# Minibinder contacts with a bacterial hemerythrin-like protein

## Sequences and site

Target, a bacterial hemerythrin-like domain-containing protein: MIPLFQALPGARNESFSVNVSEIDRQHQKLIALYNGLHEAMSQGKGNEVLERVFDELLDYTKTHFKTEERYFHAINYAGTNGHIMEHEAFVKKLSELSEKFHAGKAFLTVETLAFMRNWLNEHIKGTDKQYTRCFNEHGIY

Starting design, a 65-residue minibinder: MTDEEIREMIGILFPQVQSLLKKGMSQEEIIENLKETLRDLGEDEDIVERFASLMNEAIDEYLAQ

This is the structural model for those sequences.
């Protein structure tokens, strides 16, 4: 609970890196989005920016997941199926948050920050790092 | 989670709470929405109730000013 009320380290923090430039740049956009929403919440403006946050999260699914899955198929990455399942769970959760937003839920900013922080910590710092060695061995940096 | 940690989080949330009050949401509605959000995040019911209690205190103090 307490970590989601704290800003994340700056976008250049190496703990988020998977040593693939295109992917790291896409992750850095997500970190900046999290910190922007956190700042808006602290100013009482979280609900005002949520629609734009959801639009940017949707764009993230279209760009970032497509980038990773393209690389997965190019090198026949063994973890592909498990990784795609996590991508599918993200899309499902994003749809649920969007429905709650349109239903007028009062503290949706808190739920959205929790969702993004969990994704950053479990998927980006965890699951995504599992492919670093394989990608780099196939020349993907 | 301690009361001190909960109060810290309430401080971070309070600008949102002030905005909801200004838009006409009642204190009761705000507290019920907060509880529902905390439950959706997986918090134990004792933490949910303690959070709600401390938020009620913060709102009471704010409205008394």
């Amino acid at each position: 609970m307490i970590p989601l009320f704290q800003a994340l380290p700056g976008a250049r923090n190496e703990s988020f890196s998977v040593n693939v430039s295109e992917i790291d740049r896409q992750h850095q956009k997500l970190i900046a989005l999290y910190n922007g929403l956190h700042e808006a919440m602290s100013q009482g403006k979280g609900n005002e920016v949520l629609e734009r946050v959801f639009d940017e999260l949707l764009d993230y699914t279209k760009t970032h997941f497509k980038t990773e899955e393209r690389y997965f198929h190019a090198i026949n990455y063994a973890g592909t199926n498990g990784h795609i399942m996590e991508h599918e769970a993200f899309v499902k959760k994003l749809s649920e948050l969007s429905e709650k937003f349109h239903a007028g839920k009062a503290f949706l900013t808190v739920e959205t920050l929790a969702f993004m922080r969990n994704w950053l910590n479990e998927h980006i710092k965890g699951t995504d790092k599992q492919y670093t060695r394989c990608f780099n061995e196939h020349g993907i940096y | 989670m301690t009361d001190e940690e909960i109060r810290e989080m309430i401080g971070i949330l309070f600008p949102q709470v002030q905005s909801l009050l200004k838009k006409g949401m009642s204190q009761e509605e705000i507290i019920e929405n907060l509880k529902e959000t905390l439950r959706d995040l997986g918090e134990d019911e004792d933490i949910v109730e303690r959070f709600a209690s401390l938020m009620n205190e913060a709102i009471d103090e704010y409205l008394a000013q």

The site spans the target's N terminus, the region around its M41 and G44, and the stretch from K100 to E111, which includes a loop bearing F107. In the starting complex, binder helix 1 lies against target F5 and the M41 region, helix 2 runs past target K100, K105 and E111, and both helices touch F107.

All structures and outcomes here are computed predictions, and none is a laboratory measurement. Each step is compared with the incumbent, the best design up to that point. Mutations always refer to the binder.

## The charged edge and the target's N terminus

Step 1, D40H in helix 2, is expected to reduce affinity sharply. Binder D40 forms a salt bridge with target K100 while lying near the like-charged E111, and with histidine there the complex has no reliable pose. A mostly neutral ring cannot replace that ion pair, which suggests that the attraction to K100 matters more than the repulsion from E111.

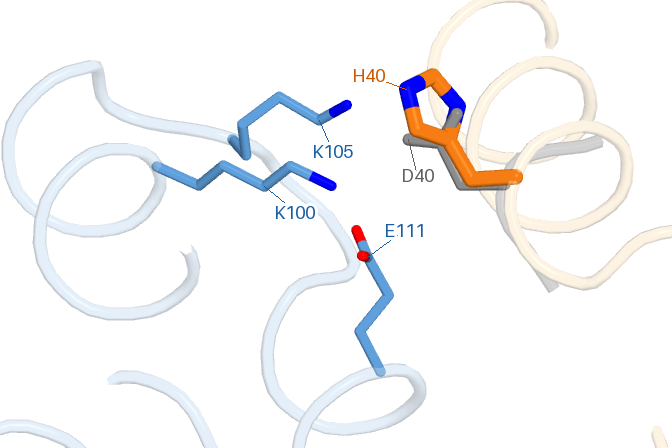
D40H laid onto the earlier design's pose near target K100, K105 and E111, with the old side chain gray, the new one orange and target residues blue. Throughout, dashed lines are the polar contacts of just the one model drawn; some don't hold up in repeat predictions, and the text doesn't count them.

Step 2, E5D in helix 1, outperforms the starting design in silico and becomes the incumbent. The glutamate only grazes target I2, and the shorter aspartate only grazes target M1. Elsewhere, binder E8 comes to rest on target M1, while binder Q16 loosens from target M41 and G44. These small rearrangements offer no clear reason for the gain.

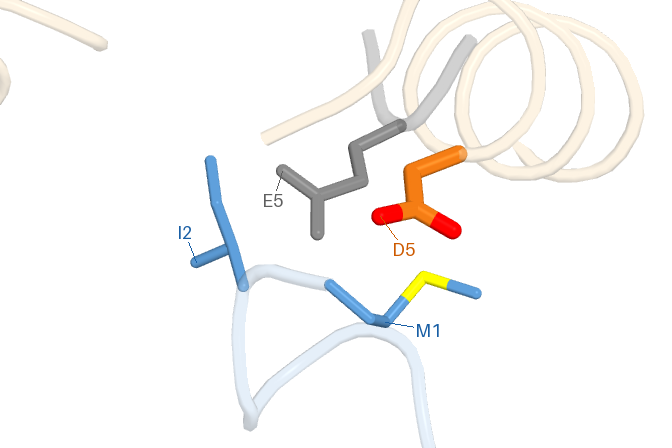
E5D beside target M1 and I2.

## Packing along the two helices

Step 3 combines M1V, Q16V and M25V, and is predicted to destabilize the complex severely. In the incumbent, binder M1 lies on target I2, the loop residue M25 lies on target A106, and Q16 in helix 1 brushes target M41, G44, N47, F107 and T109. The variant has no dependable placement. Valine shortens all three side chains and suits a helix less well than glutamine, but the loss cannot be assigned to any one mutation.

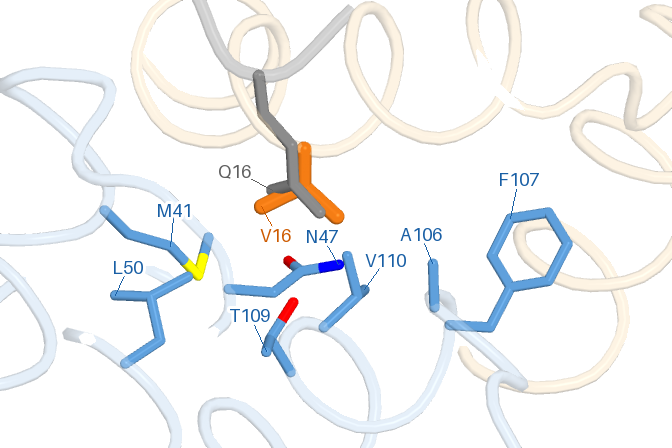
Q16V with target M41, N47, L50, A106, F107, T109 and V110.

In step 4, T37N in helix 2 underperforms the incumbent in silico by a wide margin. Binder T37 fits against target F107, V110 and E111, whereas the asparagine variant cannot be placed with confidence. Asparagine lacks threonine's methyl group and carries a larger polar end, probably a poor match for this close, partly hydrophobic surface.

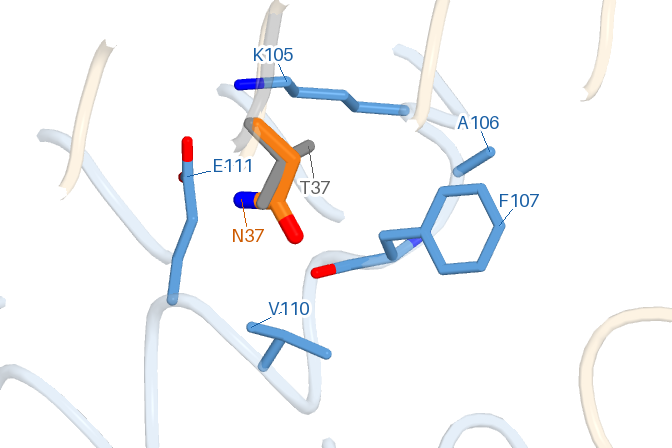
T37N laid onto the earlier design's pose, with target K105, A106, F107, V110 and E111.

Step 5 makes M9L, I12L and T37S together, and a large drop in affinity is expected. Beforehand, binder M9 contacts target M1, I2 and F5, binder I12 contacts target F5 and S42, and T37 holds its place by F107. Afterwards no trustworthy pose emerges. The leucines reshape the face of helix 1 while serine removes the methyl group at position 37, and either effect could be responsible.

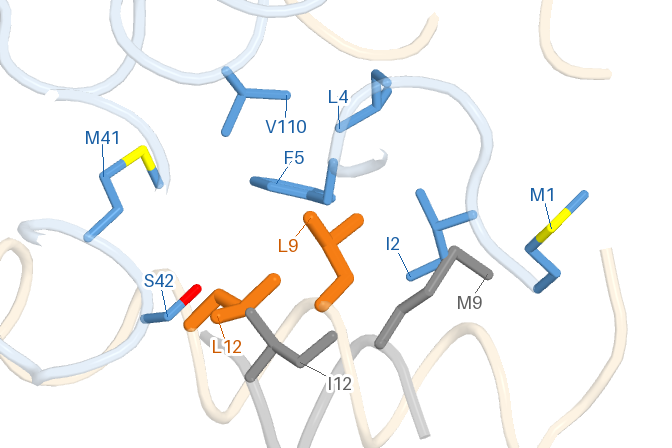
M9L and I12L with target M1, I2, L4, F5, M41, S42 and V110.

Step 6, M9F in helix 1, is predicted to destabilize the complex strongly. Methionine reaches target M1, I2 and F5, but phenylalanine retains only F5. Binder E8 also leaves target M1, which instead meets binder M1 and E43, and E43 loses target I2. The rigid ring seems unable to follow the target's N terminus as the flexible methionine does.

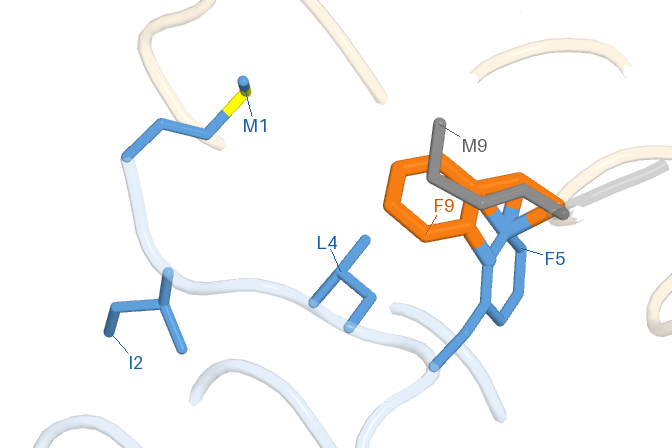
M9F with target M1, I2, L4 and F5.

## Contacts along the target's G104 to E111 stretch

Step 7, L41N in helix 2, is expected to enhance affinity and is carried forward. The leucine makes only glancing contact with target L4, V110 and A114, whereas the asparagine hydrogen-bonds to target T109 and rests against E111.

The pose shifts as well. Binder I12 gains target V110, and binder E8 contacts target I2 and hydrogen-bonds to the backbone of target M1. Binder M9 leaves target M1 and F5, and binder L13 also leaves F5. Exchanging a poorly buried hydrophobic group for a polar one with a partner plausibly helps, though the new pose may contribute too.

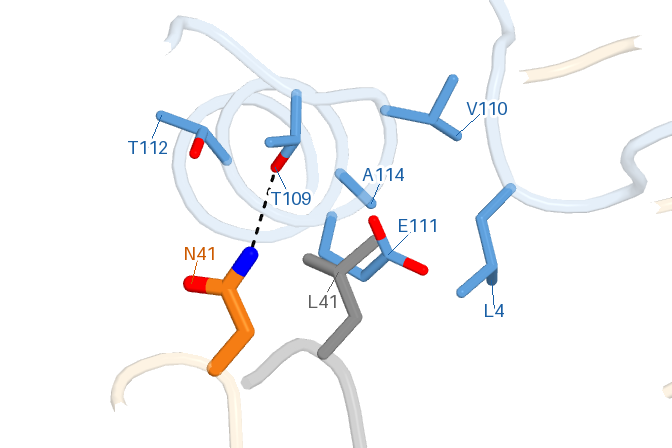
L41N with target L4, T109, V110, E111, T112 and A114.

Step 8 joins M9Q, P15G and N33T, outperforms the incumbent in silico, and replaces it. In helix 1, position 9 moves from target I2 to V110, and position 15 gives up proline's contact with target G44 for a light touch along G44 to N47. In helix 2, N33 lies on target K105 and hydrogen-bonds to the G104 backbone, while T33 drops that bond and covers K105, A106 and F107.

Binder I12 also gains target M41 and binder I30 gains F107, as binder M25 withdraws from target G104. Fuller packing around F107 and removal of a proline from a helix are both possible explanations, but the three mutations are not separated.

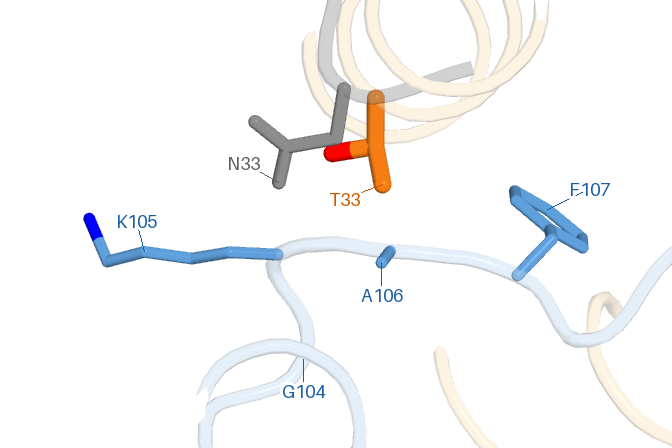
N33T with target G104, K105, A106 and F107.

Step 9, M25R in the loop between the helices, leaves predicted affinity about the same, so the incumbent stays. Methionine scarcely reaches target G104, while arginine rests on it and hydrogen-bonds to the backbone of A103 and G104. However, the salt bridge from binder K23 to target E51 disappears. The changes may offset each other, or these peripheral contacts may simply contribute little.

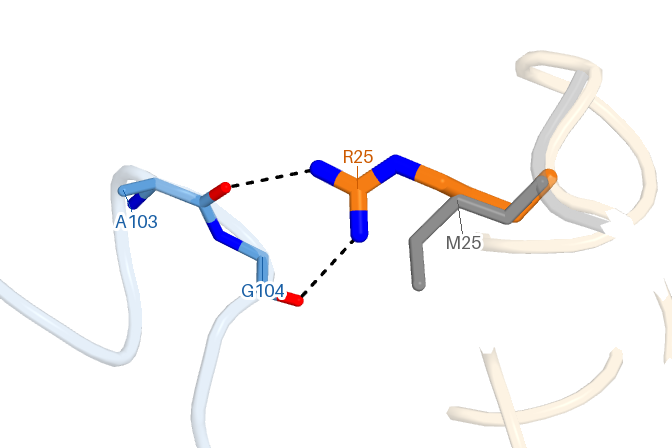
M25R beside target A103 and G104.

## The face around target F107 and its margins

In step 10, L13Y in helix 1 performs on a par with the incumbent in silico and is not retained. Tyrosine keeps leucine's contacts with target F107 and T109, adds M41, and hydrogen-bonds to the V110 backbone. There appears to be room for the ring, but the added contacts bring no evident benefit.

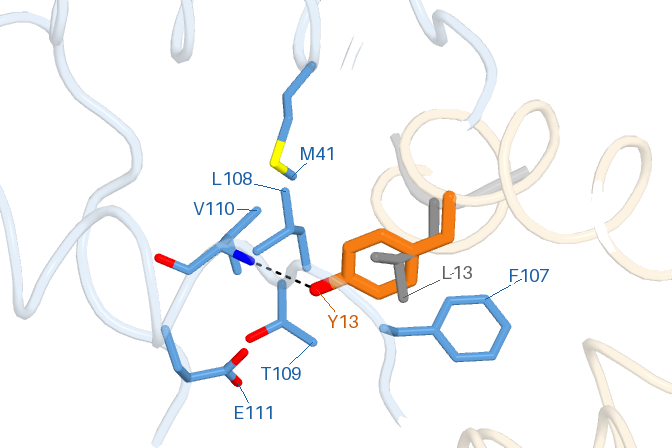
L13Y with target M41, F107, L108, T109, V110 and E111.

Step 11 introduces I12V, I30V and T37V, and is expected to reduce affinity greatly. Binder position 12 keeps target M41 but loses F5 and V110, and position 30 nearly loses F107. Binder T37, which both contacts F107 and hydrogen-bonds to its backbone, becomes a valine that lies on target A106 instead. Valine resembles threonine in shape but has no hydroxyl for that bond. Thinner packing and the missing bond could each contribute.

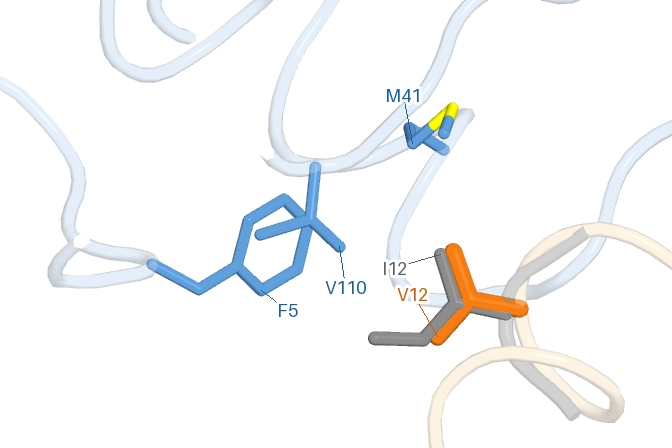
I12V with target F5, M41 and V110.

Step 12, L13F, is predicted to leave the stability of the complex essentially unchanged and is set aside. Phenylalanine meets the same target residues as leucine, F107 and T109. Binder Q16 gains target F101, while the salt bridge between binder K23 and target E51 is lost. As with tyrosine, a larger side chain seems to be accommodated without advantage.

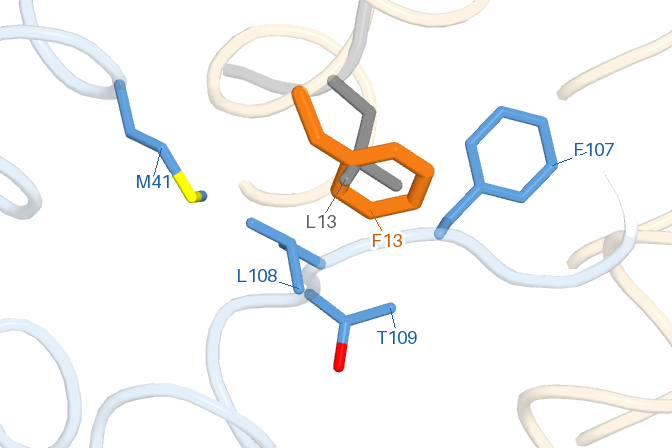
L13F with target M41, F107, L108 and T109.

Step 13, D5E, restores the original residue and roughly matches the incumbent in silico, so D5 remains. Aspartate just brushes target M1, and glutamate has no persistent target contact. The advantage of aspartate in step 2 therefore seems to depend on the earlier sequence or pose.

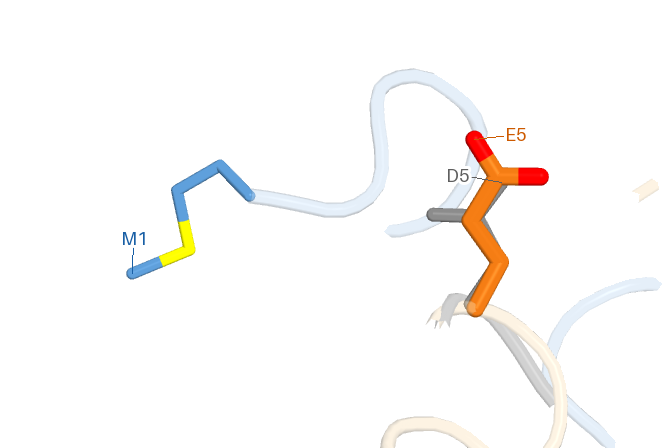
D5E near target M1.

Step 14 combines Q16L, K23R and T33I, and is predicted to destabilize the complex heavily. In the incumbent, binder Q16 sits against target N47, L50, F107 and L108 and hydrogen-bonds to the L108 backbone. Binder K23 pairs with target E51, and T33 covers target K105 to F107. No reliable pose is found for the variant.

Leucine cannot make the glutamine's hydrogen bond, and isoleucine may crowd the target loop, whereas arginine at least preserves the charge. The individual effects remain unresolved.

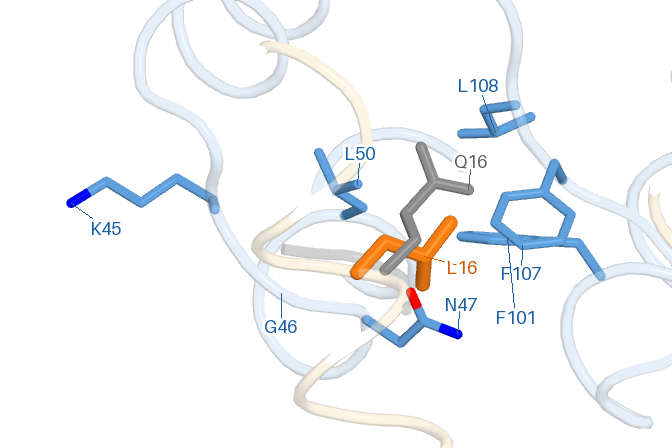
Q16L laid onto the earlier design's pose, with target K45, G46, N47, L50, F101, F107 and L108.

With L34M in helix 2, step 15 is expected to have little effect on affinity, and the incumbent is kept. Both side chains lie against target F107, suggesting that either aliphatic shape can supply this contact.

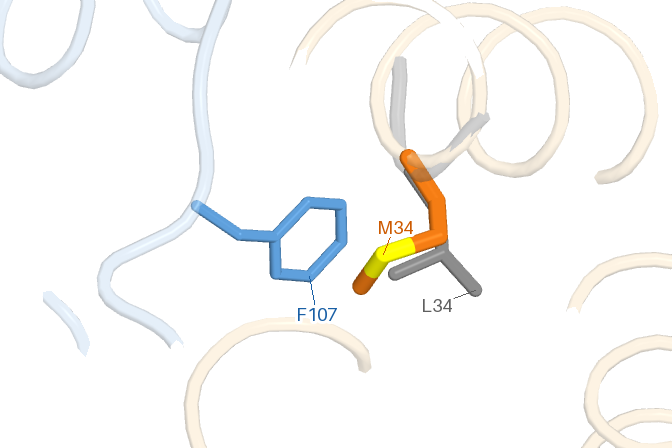
L34M beside target F107.

Step 16, L13E, is about level with the incumbent in silico and is not adopted. Glutamate gives up leucine's contact with target F107, keeps T109 and adds a hydrogen bond to the V110 backbone. Since aromatic and charged replacements fare alike, binder position 13 appears permissive.

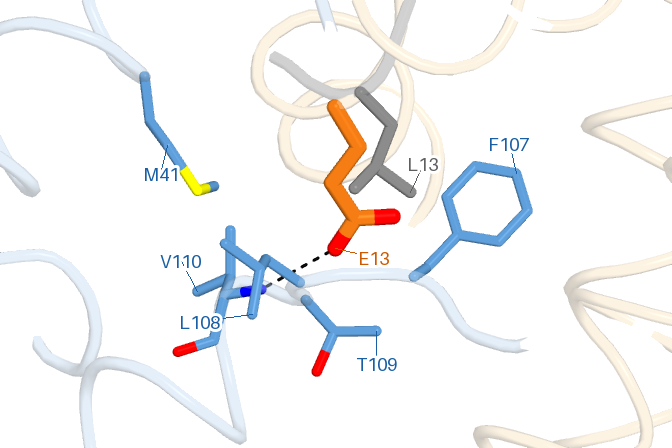
L13E with target M41, F107, L108, T109 and V110.

Step 17, I30V alone, changes the predicted stability little, and the incumbent stands. The shorter side chain in helix 2 only skims target F107, apparently at little cost. The large loss in step 11 thus probably involves I12V, T37V or the combination.

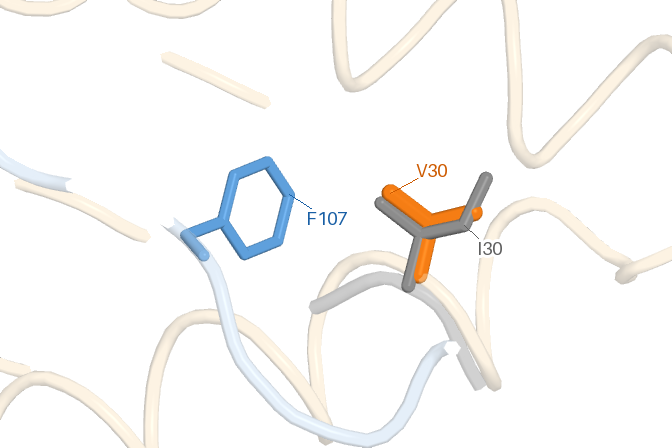
I30V beside target F107.

## The resulting complex

The best design overall comes from step 8 and carries E5D, M9Q, P15G, N33T and L41N. It far outperforms the starting design in silico, and its interface is predicted with confidence.

Final design: MTDEDIREQIGILFGQVQSLLKKGMSQEEIIETLKETLRDNGEDEDIVERFASLMNEAIDEYLAQ

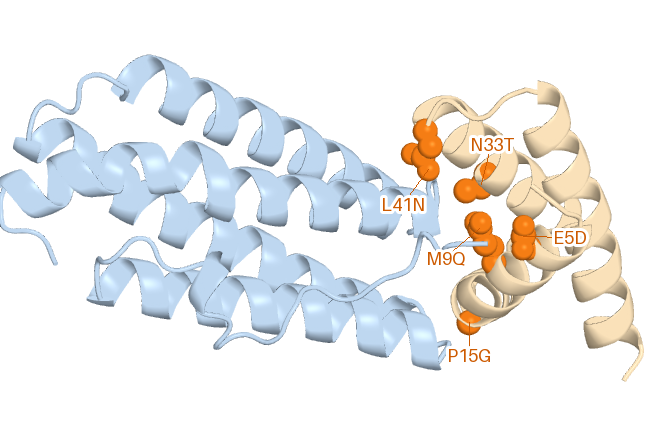
The whole final complex, with the target pale blue, the binder pale orange and side chains that differ from the start as orange spheres.

## What the target wants from a binder

The predictions favor a binder that surrounds target F107 with both helices, here through L13, Q16, V17, L20, I30, T33, L34 and T37. Aliphatic side chains supply much of this contact, and binder I12 extends it to target F5, M41 and V110.

They also favor well-placed polar groups: threonine at binder position 37 for the F107 backbone, asparagine rather than leucine at 41 for target T109, and aspartate at 40 for target K100. Glutamine at 16, bonded to the target L108 backbone, and isoleucine at 12 are prudent to keep, although both are altered only alongside other mutations.

The changes to avoid are histidine at 40, replacement of T37 and, at least in the earlier pose, phenylalanine at 9. Every variant lacking T37 fares much worse in silico, though only asparagine is tested alone. Binder positions 13, 25, 30 and 34 tolerate the single mutations tried, and extra hydrogen bonds from 13 or 25 bring no predicted gain in affinity.